# A minibinder against the small subunit of nitrite reductase

The starting design is a 94-residue minibinder that lays both strands and helices against the small subunit of a bacterial nitrite reductase [NAD(P)H]. Its structures and all effects on binding are a prediction model's estimates, plausible perhaps, but never measured.

Target sequence: MSDSNKNWVPVCDAVELQPMLGVRALLENEQVAIFRVQDQLYALNAIDPFSNAAVLSRGIVGSLKDQIVVASPLYKQHFNLATGVCLEDDTVSVKTYAVREEGGKIQLATN

Starting binder sequence: SLFKRFSAAEDKELDLKLMRLAAKRVAETDNPDDQAEALLWYIAAFLRVNGYPRAGAVELPKDKYKLIVGDKVYILPKSLKAVEKMYDKFVKNN

The two are predicted to dock like this:
């Protein structure tokens, strides 16, 4: 499936997304955390499934077991930024979203 | 629109909630490494509420943190003593 089949919606200026520091966007009923790490973009649902709090955009980005991860602030679970899978419990994951930078904007796909 | 940015007031509410939760976490745990990490989350949220909306923390290799405050960057070891020095600098010294 290529990007040509996706409906891309701009959500913020690209300059607002500082390396390693997340921002959040609202997609109807979903809060989305967006990260830039090593010139790659990642987008995850902002809700930490262990606490039910929308805190992942404020998580600490790092590297663990050769994966790029975000550590949730409250209980330190780590989520792989590419897959959304929790490192501590691989039966738990958070939704990921297609994300790109185009025309100076960060865009999320709605489909 | 299907996507919206959060307002400054909404982001402030998130950071104020995170400060309360982080302070509770510091008080609840006996593990100094967990205390250090929670206190760092508190400091970052405090900074975002108090003039540095893009402040944040990053985990670095070799047991270090990076704290970003505006144009300045602070590299510190992952220890409670080191994080407490940042708390004193940015939270208590105001």
């Amino acid at each position: 499936m290529s990007d040509s089949n996706k409906n891309w919606v701009p959500v913020c200026d690209a300059v607002e997304l500082q390396p390693m520091l997340g921002v959040r966007a609202l997609l109807e009923n979903e809060q989305v955390a967006i990260f830039r790490v090593q010139d790659q973009l990642y987008a995850l649902n902002a809700i930490d499934p262990f606490s039910n709090a929308a805190v992942l955009s404020r998580g600490i980005v790092g590297s663990l077991k050769d994966q790029i991860v975000v550590a949730s602030p409250l209980y330190k679970q780590h989520f792989n930024l590419a897959t959304g899978v929790c490192l501590e419990d691989d039966t738990v994951s958070v939704k990921t979203y297609a994300v790109r930078e185009e025309g100076g904007k960060i865009q999320l796909a709605t489909n | 629109s299907l996507f919206k940015r959060f307002s400054a007031a909404e982001d402030k509410e998130l950071d104020l909630k995170l400060m309360r939760l982080a302070a509770k976490r510091v008080a609840e745990t006996d593990n100094p490494d967990d205390q250090a990490e929670a206190l760092l989350w508190y400091i970052a949220a405090f900074l975002r509420v108090n003039g540095y909306p893009r402040a944040g923390a990053v985990e670095l290799p070799k047991d270090k943190y990076k704290l970003i405050v505006g144009d300045k960057v602070y590299i510190l070891p992952k220890s409670l003593k080191a994080v407490e020095k940042m708390y004193d600098k940015f939270v208590k010294n105001n």

The binder's first strand pairs with the target backbone at L26, and its second does so at V61. From the first helix, D11 and D15 form salt bridges with target R24 and R58, while L14, L18 and L21 cover those arginines and target P73 and L74. The second helix sets W41 against target I60, S72 and P73, and directs D34 and E37 toward target K76. Each trial is compared with the parent, the best design up to that point.

## Trial 1: L18->F

With L18->F in the first helix, computed binding goes down. Phenylalanine keeps the leucine's contacts with target R58 and P73 and adds V55, but binder A57 loses touch with target I60. The ring may be too bulky to fit without shifting the binder.

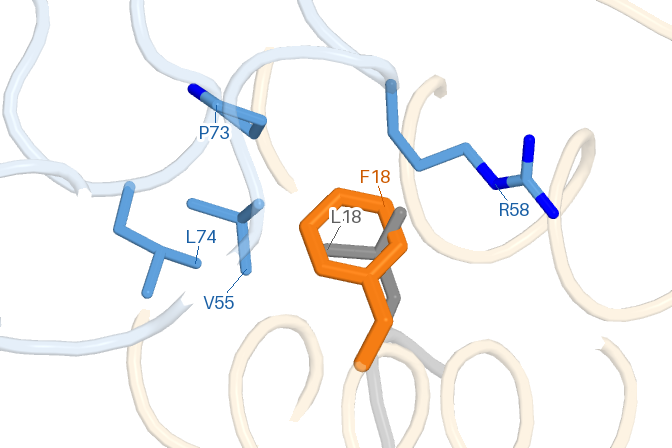
L18->F beside target V55, R58, P73 and L74, with the old side chain gray, the new one orange and target residues blue. Only one of the repeated predictions is pictured each time, with dashes for its possible hydrogen bonds; only those that persist from model to model count as bonds in the text.

## Trial 2: D11->W

D11->W, in the same helix, is strongly disfavored by the calculation. The aspartate pairs with target R24, whereas the tryptophan cannot be placed reliably. A large ring probably suits this charged site poorly, though the structural cause remains uncertain.

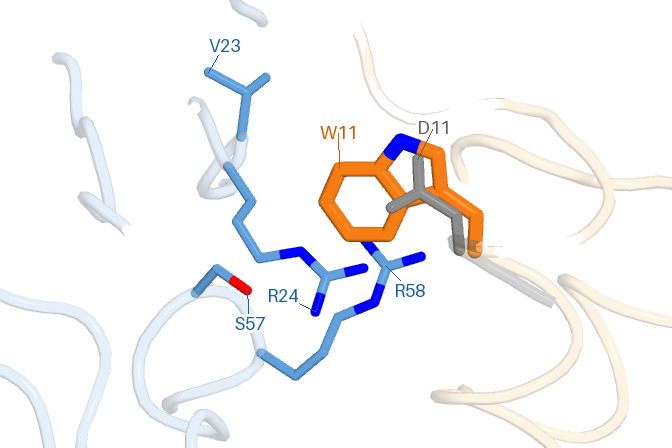
D11->W with target V23, R24, S57 and R58.

## Trial 3: F6->K

The F6->K variant, altered in the loop after the first strand, is expected to be a weaker binder. Lysine still lies against target R24, A25 and Q31 and gains a backbone hydrogen bond to R24, but gives up L26. The phenyl ring's nonpolar cover seems worth more than the added bond.

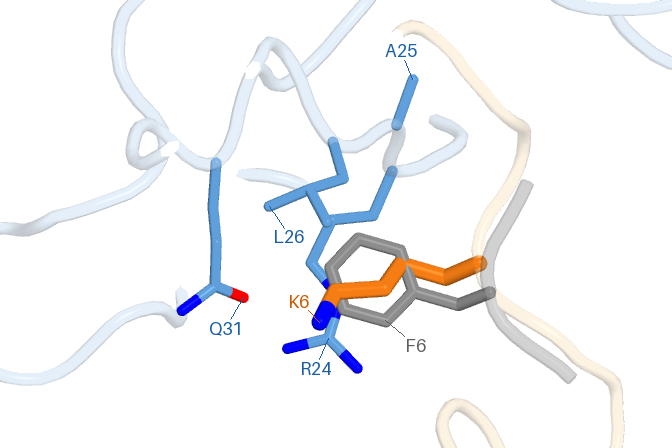
F6->K among target R24, A25, L26 and Q31.

## Trial 4: R48->D

R48->D in the second helix leaves computed binding about the same. The arginine rests against target R58 despite their like charges, and aspartate turns that encounter into a salt bridge. The contacts do not explain why this brings no gain, and the parent keeps R48.

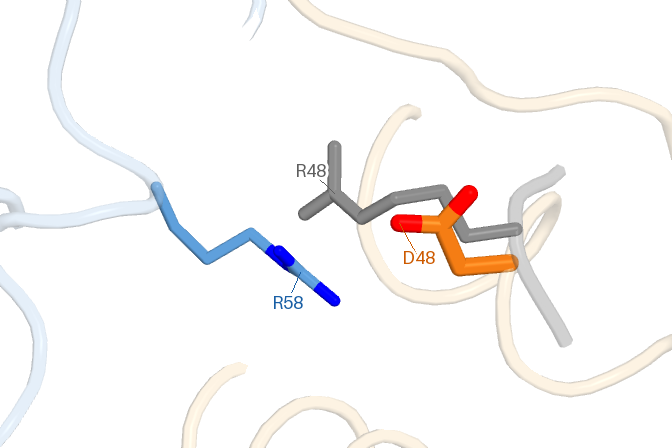
R48->D next to target R58.

## Trial 5: L18->Y

The calculation disfavors L18->Y. Tyrosine hydrogen-bonds to the backbone of target A54 and V55 but leaves P73, and binder E10 and E37 lose their links to target R24 and K76. Both aromatic replacements fare worse than leucine, suggesting a site suited to a smaller aliphatic group.

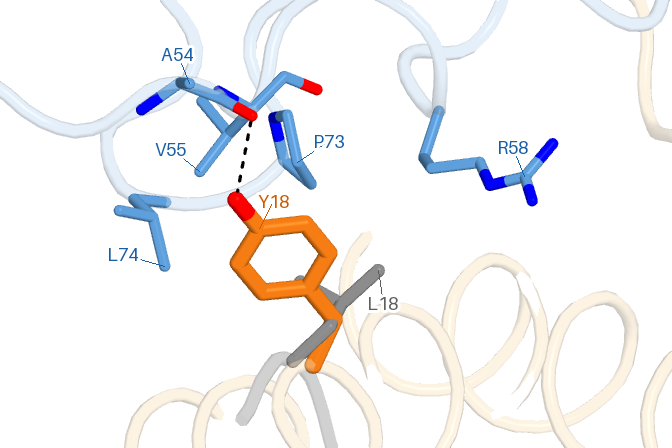
L18->Y with target A54, V55, R58, P73 and L74.

## Trial 6: V58->W

V58->W, on the second strand, makes little difference to predicted binding. Valine touches target M20, and tryptophan extends to I60 and V61 as well. Losses elsewhere, including binder I68 against target L21, may offset the wider contact.

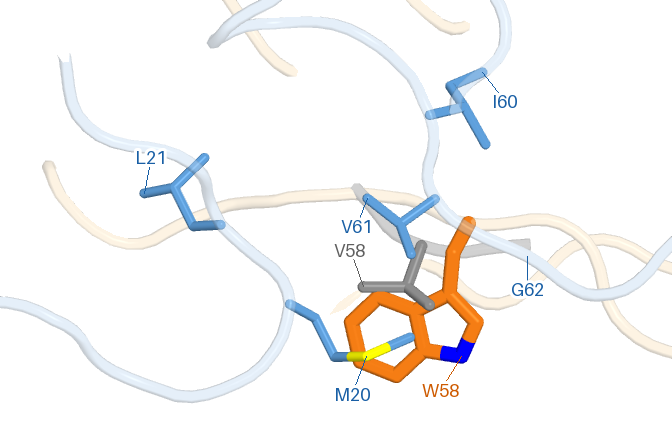
V58->W near target M20, L21, I60 and V61.

## Trial 7: E37->G

After E37->G in the second helix, computed binding is essentially unchanged. Glycine gives up the glutamate's packing and salt bridge with target K76, while binder R25 and E59 gain hydrogen bonds to target L74 and H78. The bridge appears dispensable or readily compensated.

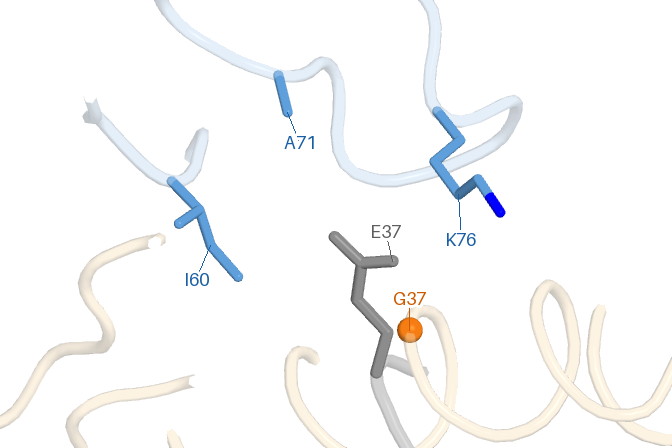
E37->G with target I60, A71 and K76.

## Trial 8: L14->E

L14->E in the first helix lowers computed binding. Leucine lies against both R24 and R58 of the target; glutamate forms a salt bridge with R24 but lets go of R58. Arginine has a hydrocarbon stem as well as a charge, and nonpolar packing probably serves better here.

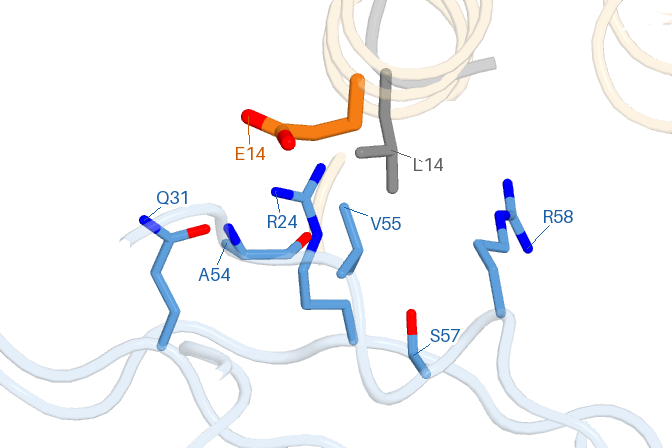
L14->E beside target R24, V55 and R58.

## Trial 9: D11->Q

The D11->Q variant is expected to bind about as well as the parent. A hydrogen bond to target R24 takes the place of the salt bridge, although some backbone pairing near the binder's N-terminus is lost. A neutral polar partner for R24 seems sufficient.

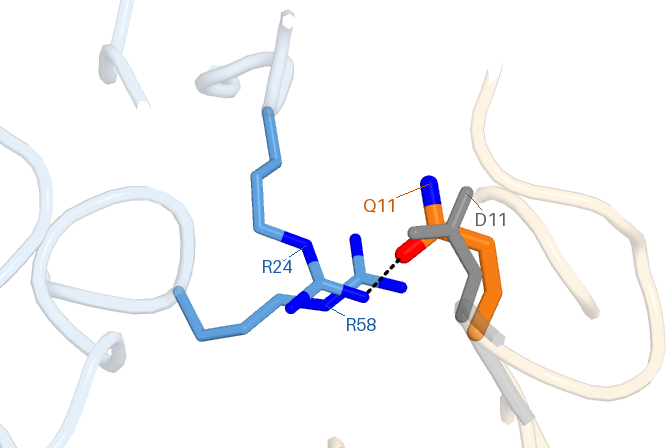
D11->Q with target R24 and R58.

## Trial 10: F3->N

F3->N, on the first strand, is favored by the calculation and gives the new parent. Phenylalanine covers target V9, V11 and L27; asparagine retains only V9 but hydrogen-bonds to the backbone of E28. Nearby, binder R5 gains hydrogen bonds to the backbone of target V11 and R24 and contact with V23. The smaller residue may let the strand settle closer, outweighing the separation of binder E37 from target K76.

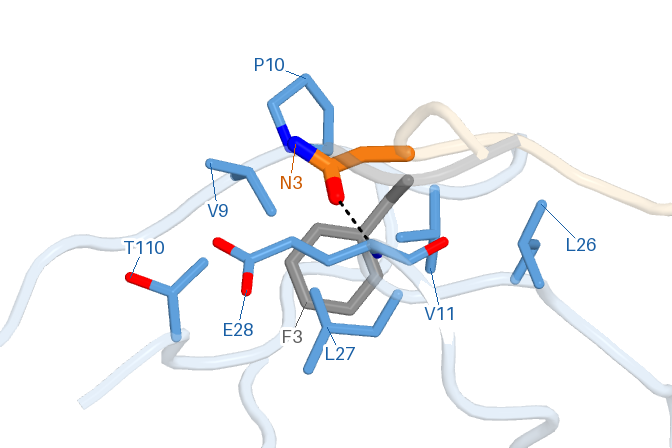
F3->N among target V9, V11, L27 and E28.

## Trial 11: D11->L

Computed binding falls with D11->L. Leucine only grazes target R24 and R58, the salt bridge is gone, and hydrogen bonds along the binder's first strand disappear. Together with the glutamine and tryptophan results, this suggests that position 11 needs a modestly sized polar group.

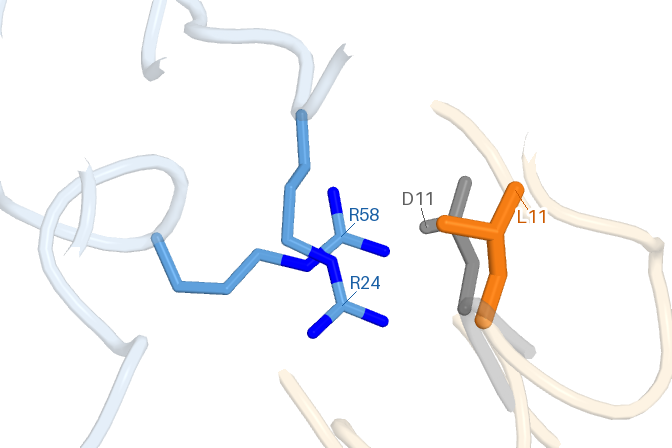
D11->L near target R24 and R58.

## Trial 12: L2->T

L2->T, in the N-terminal loop, is neutral in the calculation. The parent's leucine makes only glancing contact, whereas threonine rests on target E28 and pairs with its backbone. Binder E37 also regains target K76, yet these additions bring no clear benefit, and L2 stays.

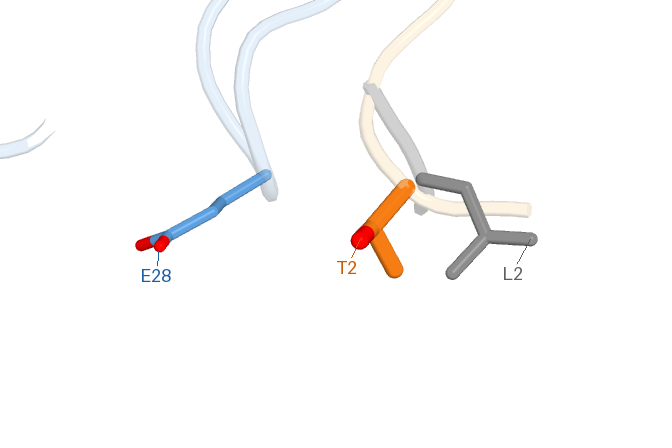
L2->T beside target E28.

## Trial 13: K4->V

K4->V on the first strand is expected to give a weaker binder. Valine preserves the backbone hydrogen bond with target L26 but not the lysine's packing there. Binder N3 and R5 also lose hydrogen bonds to target E28, V11 and R24, which points to a disturbed strand.

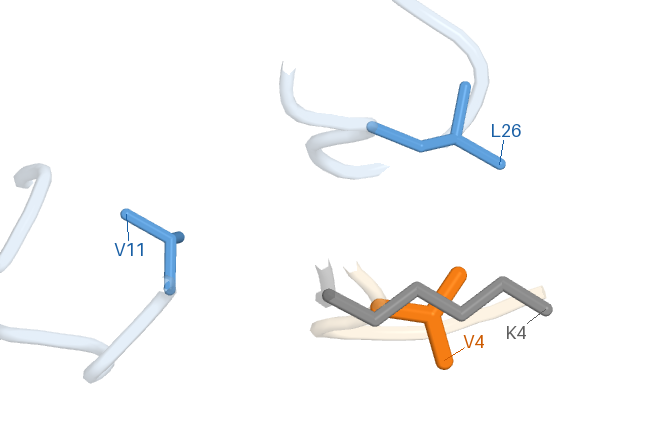
K4->V with target V11 and L26.

## Trial 14: R48->D

R48->D, now made in the parent carrying N3, is disfavored by the calculation. Aspartate again bridges to target R58, but binder R5 and R25 lose hydrogen bonds to the backbone of target R24 and L74. In neither background does the charge match help, perhaps because the arginine's packing has value of its own.

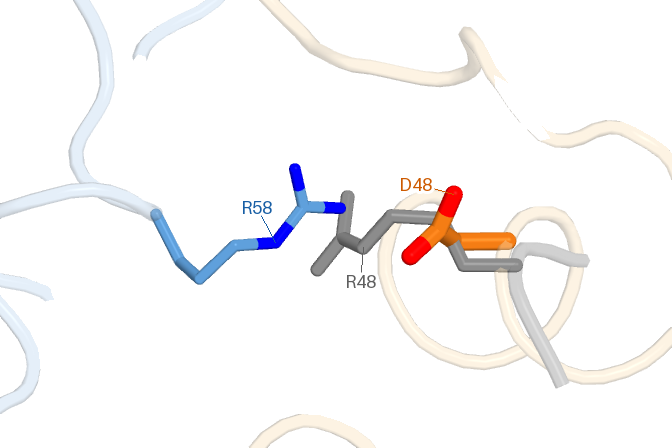
R48->D alongside target R58.

## Trial 15: E37->H

With E37->H, computed binding goes up, and the replacement is carried forward. In this parent the glutamate scarcely reaches target A71 and K76. Histidine lies against K76 and hydrogen-bonds to the backbone of target S72 and Y75, while binder D11 switches from target R24 to R58. Since glycine is neutral in the earlier parent, the gain probably comes from what histidine adds more than from removing the acid.

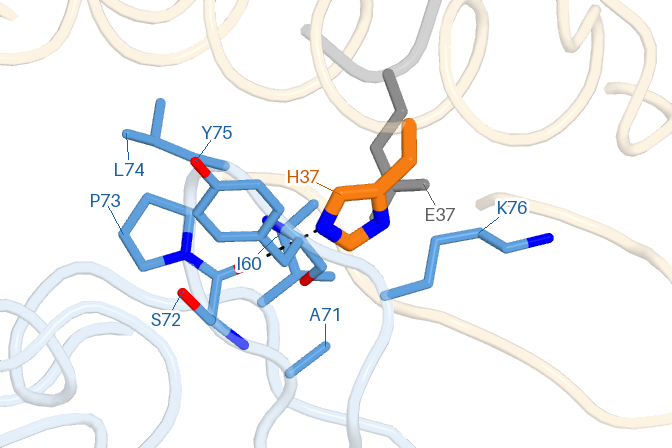
E37->H among target A71, S72, P73, Y75 and K76.

## Trial 16: W41->S

The W41->S variant, changed one turn further along the second helix, is expected to be a stronger binder and becomes the parent. Tryptophan contacts target I60 and P73 and hydrogen-bonds to the backbone of R58; serine stays against P73 and bonds to its backbone instead. Binder R5, E10 and D11 recover their links to target R24, although D11 leaves target R58 and H37 loses its bond to target Y75. Less bulk may allow a better overall fit.

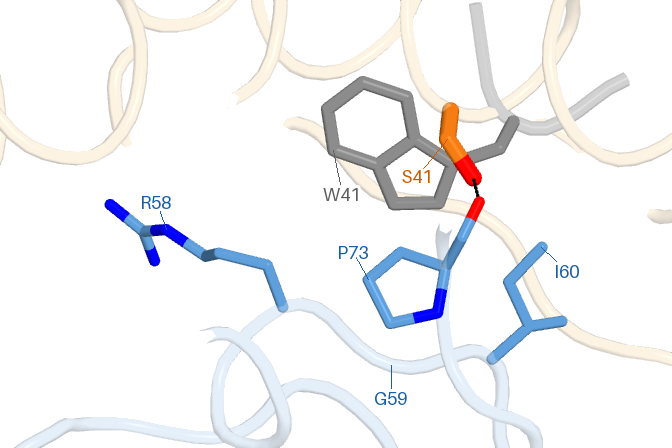
W41->S with target R58, G59, I60 and P73.

## Trial 17: R54->N

Predicted binding holds steady with R54->N, in the loop before the second strand. Either side chain rests on target Q18, so this contact seems to require neither the length nor the charge of arginine.

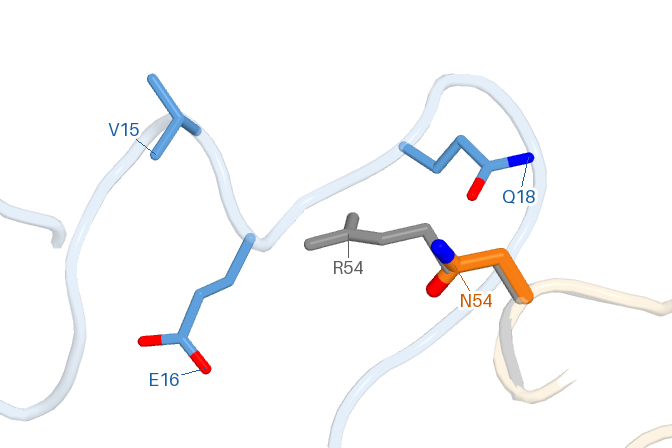
R54->N near target V15, E16 and Q18.

## Trial 18: D33->A

The calculation is indifferent to D33->A in the second helix. Aspartate and alanine both merely brush target K76, consistent with a position at the rim of the interface.

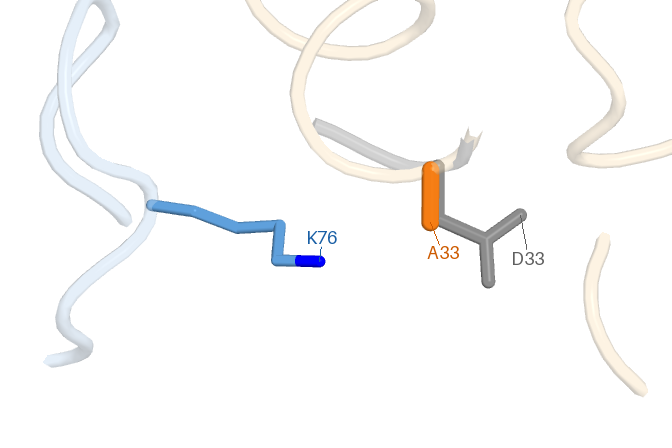
D33->A beside target K76.

## Trial 19: K4->D

K4->D leaves computed binding about level with the parent's. Like valine, aspartate keeps the backbone bond to target L26 and loses the packing, but here the neighboring hydrogen bonds survive. Valine's penalty therefore more likely reflects those bonds than the lost packing.

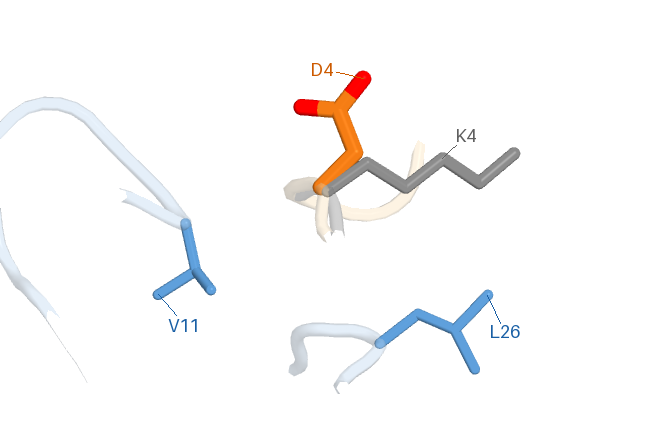
K4->D with target V11 and L26.

## The final design

The best design is the parent established in trial 16, carrying F3->N/E37->H/W41->S. It is expected to be a far stronger binder than the starting design, and its interface is predicted with confidence.

Final binder sequence: SLNKRFSAAEDKELDLKLMRLAAKRVAETDNPDDQAHALLSYIAAFLRVNGYPRAGAVELPKDKYKLIVGDKVYILPKSLKAVEKMYDKFVKNN

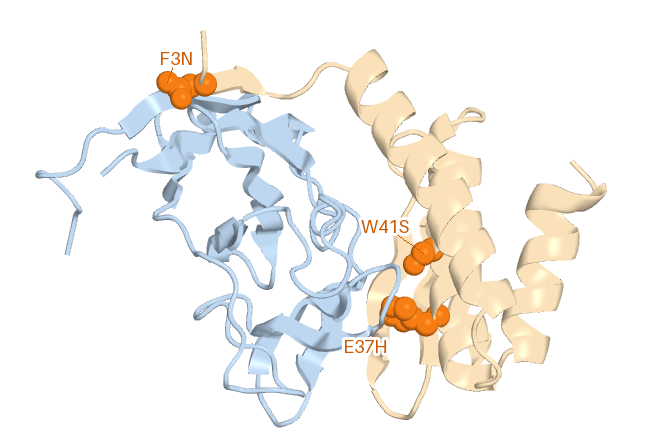
The whole final complex, with the target pale blue, the binder pale orange and the side chains from F3->N/E37->H/W41->S as orange spheres.

## What this target wants from a binder

The predictions favor a first strand well hydrogen-bonded to the target backbone at V11, R24, L26 and E28. Asparagine suits binder position 3 better than phenylalanine, while position 6 does better with phenylalanine than with lysine. Position 4 accepts lysine or aspartate, but valine is disfavored.

Around target R24 and R58, the favored helix combines polar partners with aliphatic packing: aspartate or glutamine at binder position 11, and leucine at 14 and 18. Binder D15 supplies a further salt bridge, though it is untested. The calculations argue against leucine and especially tryptophan at 11, glutamate at 14 and aromatic rings at 18.

Along the target segment from S72 to K76, they favor side chains that hydrogen-bond to the backbone, with histidine at binder position 37 and, alongside it, a small serine at 41. Binder positions 2, 33, 54 and 58 tolerate the replacements tried without gain. Across this surface, the predicted improvements accompany hydrogen bonds to the target backbone that fit the rest of the interface, whereas extra bulk or a new salt bridge, as at binder position 48, is not enough on its own.